Q: The target is N-formylglutamate amidohydrolase, a bacterial enzyme, and the binder is a nanobody. Residues are numbered sequentially along each chain shown.
Target sequence: MTTPSRSGVRLLLTCEHGGNRIPHEYRSLFRGAGAALASHRGWDPGALPLARSMSRRLGLPLMTVTWSRLLVESNRSPTNRRIWSAWTASLPKRDKARILERYWWPHRRRVESAVRTAVKDGARVLHVAVHSFTPVLDGETRNADVGLLYDSARRAERSACLRWAALLRERDPGLRVRRNYPYRGAADGLSTWLRRRFPPKAYLGVELEANQAYLASPRRTELARVLADTVAEI
Starting binder sequence: DVQLVESGGGVVQPGGSLRLSCVASGYGFRLYVMGWYRQAPGKEREKVAHILPDGTTGYADSAKGRFTISRDESKNTVYLQMNSLRPEDTAAYYCRARNLALGLDYWGQGTLVTVSS

The two are predicted to dock like this:
Amino acid sequence: MTTPSRSGVRLLLTCEHGGNRIPHEYRSLFRGAGAALASHRGWDPGALPLARSMSRRLGLPLMTVTWSRLLVESNRSPTNRRIWSAWTASLPKRDKARILERYWWPHRRRVESAVRTAVKDGARVLHVAVHSFTPVLDGETRNADVGLLYDSARRAERSACLRWAALLRERDPGLRVRRNYPYRGAADGLSTWLRRRFPPKAYLGVELEANQAYLASPRRTELARVLADTVAEI
Amino acid sequence: DVQLVESGGGVVQPGGSLRLSCVASGYGFRLYVMGWYRQAPGKEREKVAHILPDGTTGYADSAKGRFTISRDESKNTVYLQMNSLRPEDTAAYYCRARNLALGLDYWGQGTLVTVSS
């Protein structure tokens, strides 16, 4: 006899820096920005293929942003000055409002709606936002293959990430897994915004940060398999 | 709703083999993460193996190399082939089906495996 539960954990996948596209109406603004757009400053190389592999393996939908973070930073709030880049910071307020309406808000509303529906159904949400990080930033080598970013003040997120890290190390003992590295999980971003809108017991936000050197290597397929395999067990 | 019916348990000598089956009812079987868990008397339930919708498998260390999980989507069935059985494999074995997109989690009633001479 089976015992169904509607209060189970729903796994929600997103990828906020999946591409470096610029909408046609703003292409002239980015004239000369080709190197920046192609670099880690413009997007998260390897993150979208990783997210798509996890989505396929787990049988999950995937919500993505493929507009460059240089147009508008999907992982920052409108009150954070870093939401704008050197190419957009001087735009008039009207243009900034239009960019937010067209290229920032749709993703936030879509993800928030998915979380709200799950919470109304009585489910907990484990949100995994798939990102990547440059192996070297400002001369500093980042000594990890995978970072699990969460709010350390939230017991449920901490427990989930401790368990996920343990599973990852069990399945791939050579994998360098760190928590809240190379960034702080409680920093301004999509997960922080959702944490403020939903109870801690209902919404668990995790940013998965994969090292771009690993994602550029032949082992990227193995990483995707291990991540999907282990997240299914949290 | 999904219902899970396990079969194939029994008594076997050390070194022997058994094949467990779990027949699932319901739509969307291919979207479920299927797994086998076991519980020995006085112990906590533990994962043995799982298979993801795309066929990716994962095993507990105690099962690696001896057990194989597989699925047959046409029959809505998940199998656990257990070889080189040991007395410590004696347990009730449970099938689990999870829809991670919908947060659904189902368990079967279990099938008993006894490994003894």
The structures and binding outcomes discussed here are all computed, not measured. The first substitution is L104H, in the binder's CDR3. What does Leu104 touch, and how does histidine fare?

A: Leu104 rests against the target's Arg6, in the loop near its N-terminus. L104H is predicted to be very harmful, so the working design keeps leucine. His104 has only slight contact with Arg6, and the modelled pose shifts; elsewhere, His50 loses its hydrogen bond to the target's Asp229. A likely reason is that polar histidine replaces leucine's nonpolar contact poorly.

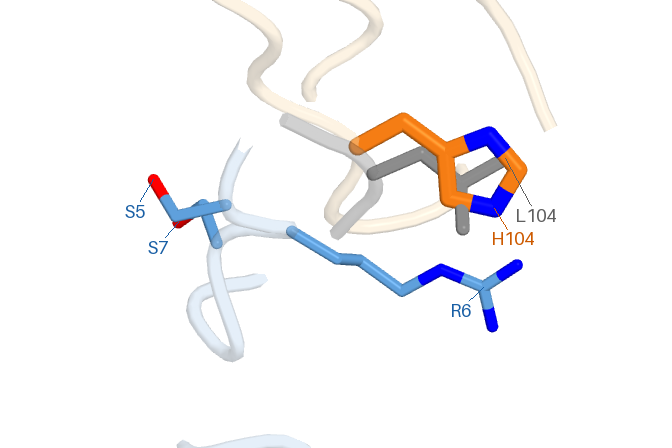
Close-up of L104H, with the old side chain gray, the new one orange and the target's Ser5, Arg6 and Ser7 blue. The close-ups each come from a single predicted structure, whose polar contacts are dashed; the description keeps to bonds found in a majority of the models.

Q: Next is P53N/L102T, one substitution in CDR2 and one in CDR3. What are the old residues doing?

A: Pro53 lies against the target's Leu58 and Gly59, where a helix gives way to a loop. Leu102 hydrogen-bonds through its backbone to Arg10, on a target strand. Together the substitutions are predicted to be harmless but no improvement, and neither is kept. Asn53 holds the same two neighbours and adds a backbone pairing with Arg57, while Thr102 keeps the bond to Arg10. Pairings at Asp54 and Gly103 disappear, so gains and losses may roughly cancel.

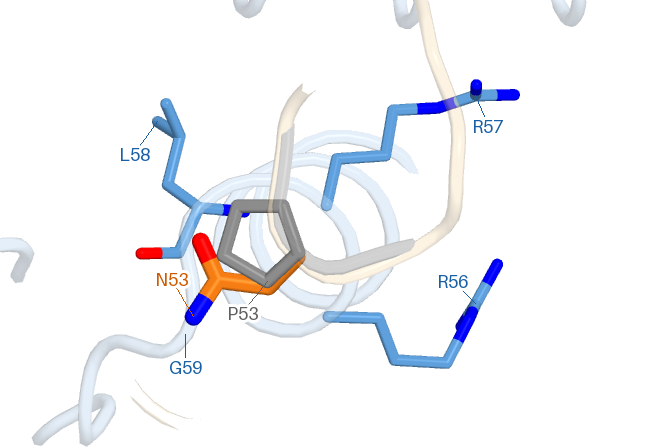
Close-up of P53N beside the target's Arg56, Arg57, Leu58 and Gly59.

Q: And T56S/G58S, both in CDR2?

A: Thr56 hydrogen-bonds to the target's Arg57, and Gly58, with no side chain to offer, only grazes Arg171 and Asp229. Predicted affinity increases plainly with this pair, and both serines enter the working design. Ser58 now hydrogen-bonds to Arg171 and sits against Asp229, whereas Ser56 keeps only light contact with Arg57. The polar side chain gained at 58 probably suits this charged patch, though the two substitutions aren't tested apart.

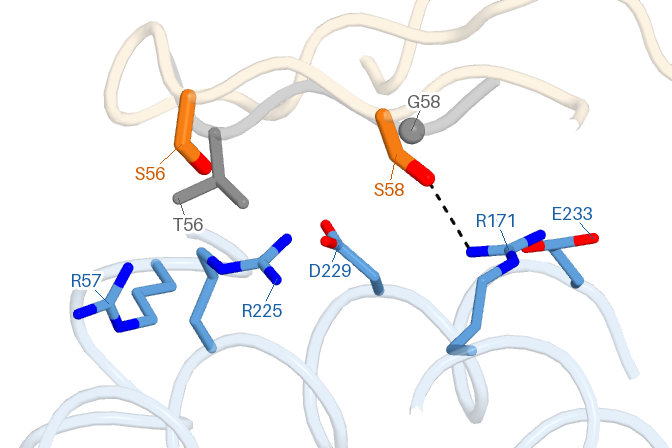
Close-up of T56S and G58S beside the target's Arg57, Arg171, Arg225, Asp229 and Glu233.

Q: Now L31S/L100M. Does either leucine matter to the interface?

A: Leu31, in CDR1, has no lasting contact with the target. Leu100, in CDR3, pairs backbone to backbone with the strand residue Leu11 and rests against Leu11 and Ala232. The variant is predicted to perform about the same, and the working design is unchanged. Met100 reproduces all of leucine's contacts and Ser31 still touches nothing, which fits a neutral result: methionine is another flexible, nonpolar side chain.

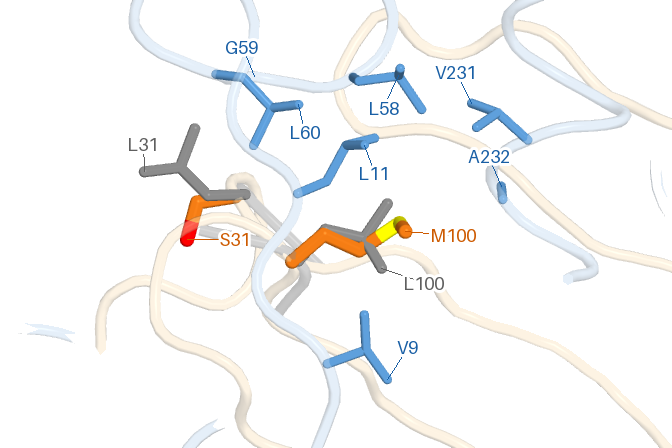
Close-up of L31S and L100M with the target's Val9, Leu11, Leu58, Gly59, Leu60, Val231 and Ala232.

Q: The next variant is P53S/L100F/L102R. What is at stake at these three positions?

A: Pro53 touches Leu58 and Gly59, Leu100 covers Leu11 and Ala232, and Leu102 holds Arg10 through its backbone. The trio is predicted to be helpful, by a plain margin, and all three substitutions are carried forward. Phe100 keeps leucine's contacts and reaches Leu58 as well; Ser53 pairs with the backbone of Arg57 and its side chain bonds to the backbone of Gly59; Arg102 retains the backbone bond to Arg10. The larger aromatic ring plausibly helps by covering more nonpolar surface, but the prediction can't divide the credit.

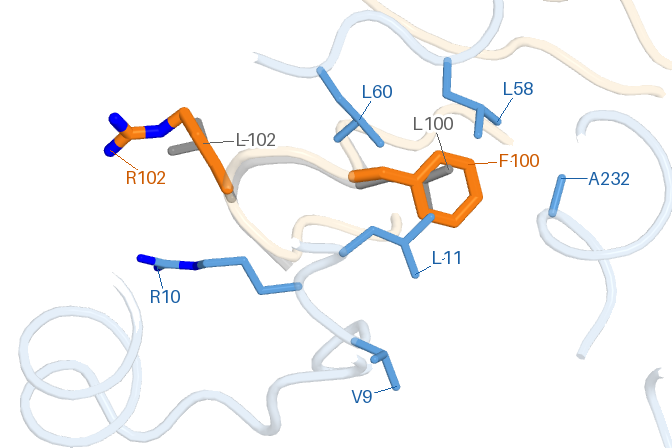
Close-up of L100F and L102R with the target's Val9, Arg10, Leu11, Leu58, Leu60 and Ala232.

Q: Position 53 comes up again, this time alone: S53V. What changes?

A: Ser53 has its backbone pairing with Arg57 and its side-chain bond to Gly59's backbone. With valine, predicted affinity increases again, clearly, and Val53 joins the working design. It keeps the pairing with Arg57, gives up the bond to Gly59, and lies against Leu58 and Gly59 instead. Because this substitution stands alone, the gain belongs to it. Nonpolar valine probably suits Leu58 better than polar serine does.

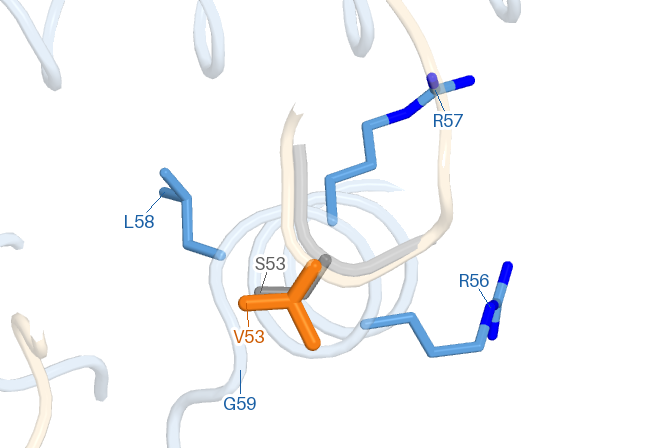
Close-up of S53V beside the target's Arg56, Arg57, Leu58 and Gly59.

Q: What about A101Q, in CDR3 next to Phe100?

A: Ala101 contributes a backbone hydrogen bond to Arg10. Replacing it is predicted to be harmless: the variant ranks level with the working design, which stays as it is. Gln101 loses that bond but settles against Pro61, in the loop after Leu58. The new contact may offset the lost one.

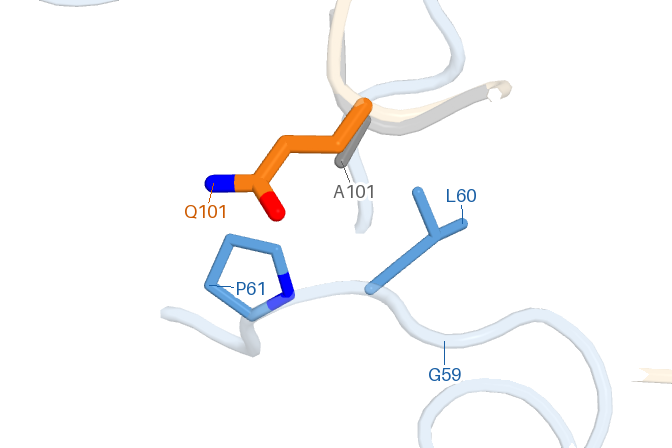
Close-up of A101Q beside the target's Gly59, Leu60 and Pro61.

Q: Then V53T/R96K/R102K. How do these three residues start out?

A: Val53 pairs with Arg57 and covers Leu58 and Gly59. Arg96 makes only light contact with Glu233, and Arg102 uses its backbone to hold Arg10 while its positive charge lies near that of Arg6. The combination is predicted to be harmful, so none of it is kept. Thr53 gains hydrogen bonds to the backbones of Arg56, Arg57 and Gly59 but no longer rests against Leu58. Lys96 loses touch with the target, and Lys102 keeps its backbone bond. The missing nonpolar contact at Leu58 may outweigh threonine's extra bonds, although the three changes can't be separated.

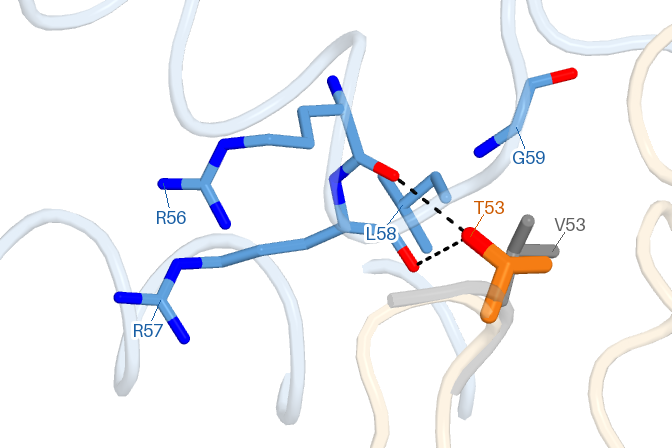
Close-up of V53T beside the target's Arg56, Arg57, Leu58 and Gly59.

Q: Consider V53P/D54S, neighbours in CDR2. What does Asp54 add?

A: Asp54 forms a salt bridge with Arg57, right beside Val53's contacts with Leu58 and Gly59. Predicted affinity decreases, and the working design keeps valine and aspartate. Pro53 still touches Leu58 and Gly59 but lacks the backbone pairing with Arg57; Ser54 picks up such a pairing, yet has no charge with which to form the salt bridge. That lost charge pair is a plausible cost, with proline's share unknown.

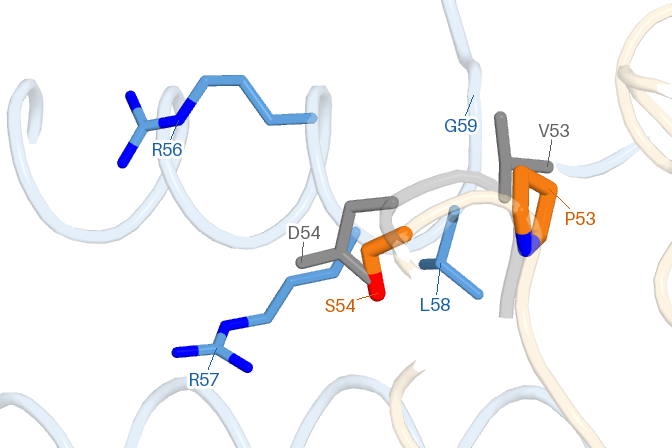
Close-up of V53P and D54S beside the target's Arg56, Arg57, Leu58 and Gly59.

Q: Next, D54Y/S58N/Y106L. What do the three old residues touch?

A: Asp54 bridges to Arg57, Ser58 sits against Asp229, and Tyr106, in CDR3, covers Pro4 near the target's N-terminus. This variant is predicted to be harmful, and the working design stands. Tyr54 moves over to Arg56 without a salt bridge, Asn58 stays by Asp229, and Leu106 leaves Pro4 for a faint contact with Ser5. Losing both the charge pair and the aromatic contact could explain the drop, but the substitutions were made together.

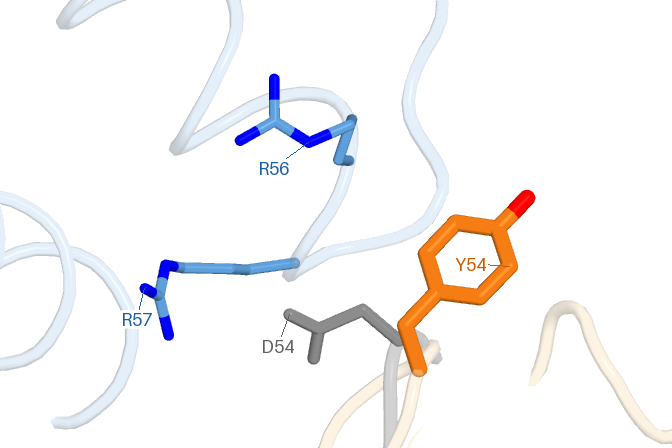
Close-up of D54Y beside the target's Arg56 and Arg57.

Q: And V53P/R98L/Y106W? Arg98 is new to this discussion.

A: Arg98, in CDR3, forms a salt bridge with Glu233, and its side chain hydrogen-bonds to the backbone of Ala232. Val53 and Tyr106 have the roles already described. The outcome is again a predicted decrease in affinity, and nothing is carried forward. Leu98 touches only Ala232, Pro53 lacks the pairing with Arg57, and Trp106 still covers Pro4. An uncharged leucine can't answer Glu233's negative charge, which is one likely contributor.

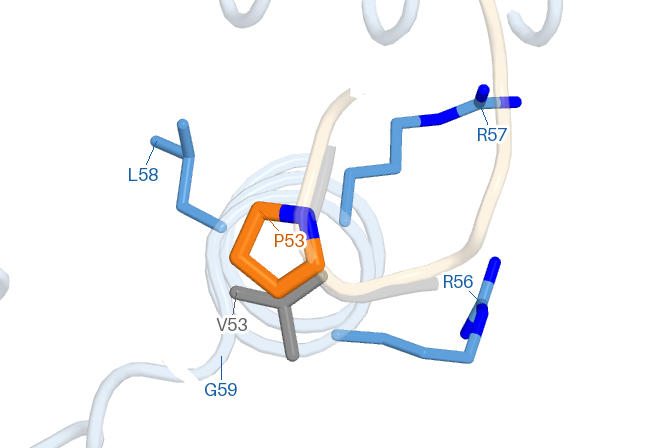
Close-up of V53P beside the target's Arg56, Arg57, Leu58 and Gly59.

Q: What does R96G/G103S do to CDR3?

A: Arg96 only skims Glu233, while Gly103 pairs backbone to backbone with the target's Gly8. The two substitutions are predicted to be very harmful together, and the working design keeps both original residues. Gly96 touches nothing, and Ser103 exchanges the Gly8 pairing for contact and a hydrogen bond with Arg10. Tyr37 and His50 also lose their hydrogen bonds to Glu233. Serine's added side chain may be unwelcome where glycine lay close to the target, but that remains a guess.

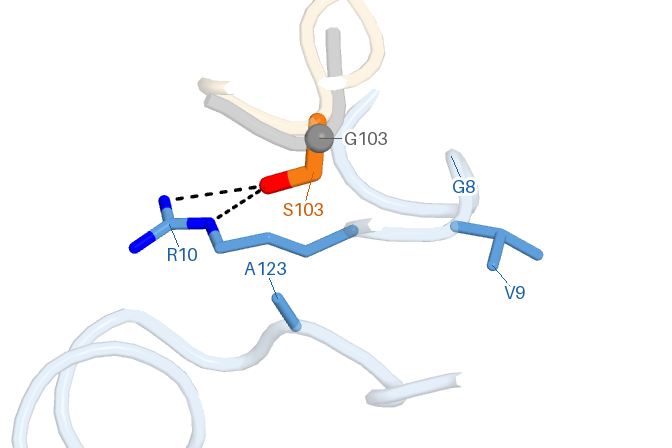
Close-up of G103S beside the target's Gly8, Val9, Arg10 and Ala123.

Q: L52F/F100L/D105Y adds one aromatic residue in CDR2, removes one in CDR3 and adds another there. What are the starting contacts?

A: Leu52 lies against Arg57 and Ala228; Phe100 covers Leu11, Leu58 and Ala232 and pairs with Leu11; Asp105 has slight contact with Ser5 and Gly8. The variant is predicted to be harmful and is set aside. Phe52 spreads onto Leu58 and Asp229, and Tyr105 lies over Ser5 and Ser7, but Leu100 no longer rests against Leu11, and Arg98 loses its salt bridge with Glu233. The smaller side chain at 100 may cost nonpolar cover; the contacts don't settle which change matters most.

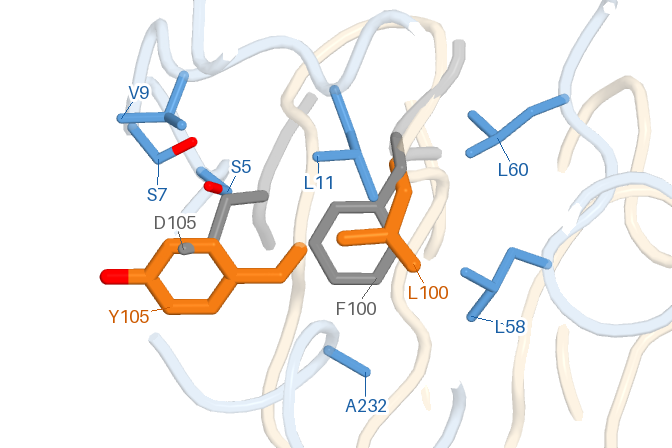
Close-up of F100L and D105Y with the target's Ser5, Ser7, Val9, Leu11, Leu58, Leu60 and Ala232.

Q: How about S58Y/A101P?

A: Ser58 sits against Asp229, and Ala101 holds Arg10 through its backbone. Predicted affinity decreases, so serine and alanine remain. Tyr58 makes more contact than serine did, reaching Arg171 with a hydrogen bond, and Pro101 touches Leu60 and Pro61 but loses the bond to Arg10. A101Q lost that same bond harmlessly, so its absence alone is a weak explanation. The contacts leave this result largely unexplained.

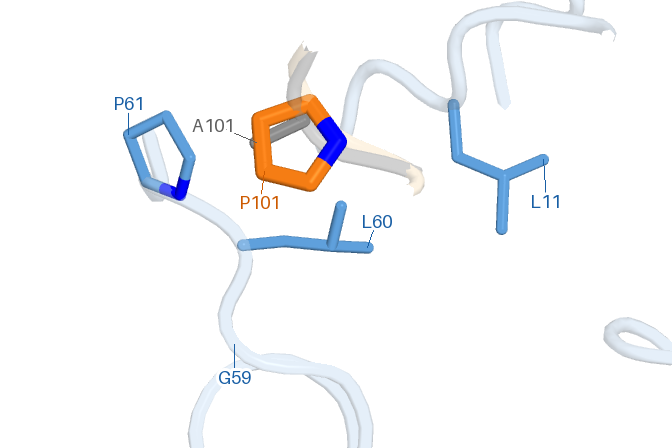
Close-up of A101P beside the target's Leu11, Gly59, Leu60 and Pro61.

Q: D54N/F100V revisits two positions. What does each new residue keep?

A: Asp54 has its salt bridge with Arg57, and Phe100 its broad nonpolar contact. The pair is predicted to be harmful, leaving the working design unchanged. Asn54 still touches Arg57 but, being neutral, can't form the salt bridge. Val100 keeps the pairing with Leu11 and the contact with Leu58, trading Ala232 for Leu60. Lost charge and a smaller nonpolar side chain are both plausible causes.

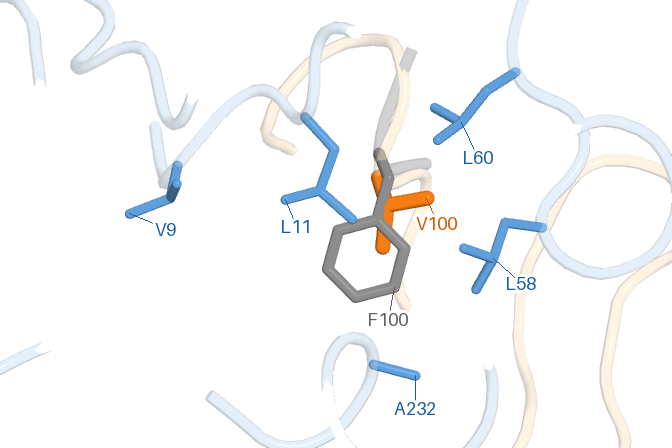
Close-up of F100V with the target's Val9, Leu11, Leu58, Leu60 and Ala232.

Q: The next variant is V53Q/L104I/Y106K. What would it replace?

A: It would replace Val53's contact with Leu58 and Gly59, Leu104's with Arg6, and Tyr106's with Pro4. It is predicted to be very harmful, and none of it is adopted. Gln53 keeps valine's contacts and adds a hydrogen bond to Leu58's backbone, but Ile104 has no lasting contact and Lys106 swaps Pro4 for a hydrogen bond to Ser5. The loss of nonpolar and aromatic contact along the N-terminal loop is the likelier problem, though no single substitution can be blamed.

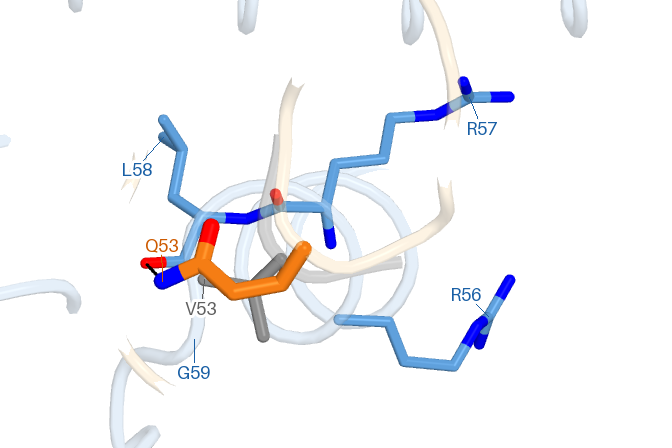
Close-up of V53Q beside the target's Arg56, Arg57, Leu58 and Gly59.

Q: Which design is best overall, and what does this target want from a binder?

A: The best is the working design reached with S53V, which carries Val53, Ser56, Ser58, Phe100 and Arg102 and is predicted to bind far better than the start.
Final binder sequence: DVQLVESGGGVVQPGGSLRLSCVASGYGFRLYVMGWYRQAPGKEREKVAHILVDGSTSYADSAKGRFTISRDESKNTVYLQMNSLRPEDTAAYYCRARNFARGLDYWGQGTLVTVSS

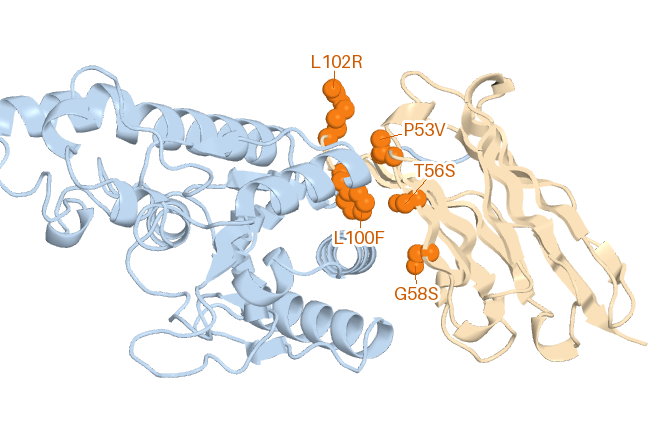
The whole final complex, with the target pale blue, the binder pale orange and the side chains that differ from the start shown as orange spheres.

The predictions favor a nonpolar centre ringed by matched charges. At 53, valine beats serine in a direct comparison; threonine, glutamine and a return to proline appear only in losing combinations. At 100, a large nonpolar side chain is favored against Leu11, Leu58 and Ala232: phenylalanine arrives in a winning set, methionine merely equals leucine, and leucine or valine in its place accompanies losses.

Around that centre, they favor aspartate at 54 facing Arg57 and arginine at 98 facing Glu233, since every variant that removes either charge is predicted to be worse, always alongside other changes. A small polar serine at 58 looks suited to Asp229; asparagine and tyrosine there come with losses, despite tyrosine's extra contacts.

Toward the target's N-terminus, leucine at 104 is the firmest lesson, because histidine alone is very harmful. Tyrosine at 106 and glycine at 103 also seem worth keeping, with less certainty. Position 101 tolerates glutamine, and 102 binds through its backbone whichever side chain it carries, so arginine's own value there is unproven. What to avoid, on these predictions, is giving up nonpolar contact or a matched charge for a few extra hydrogen bonds.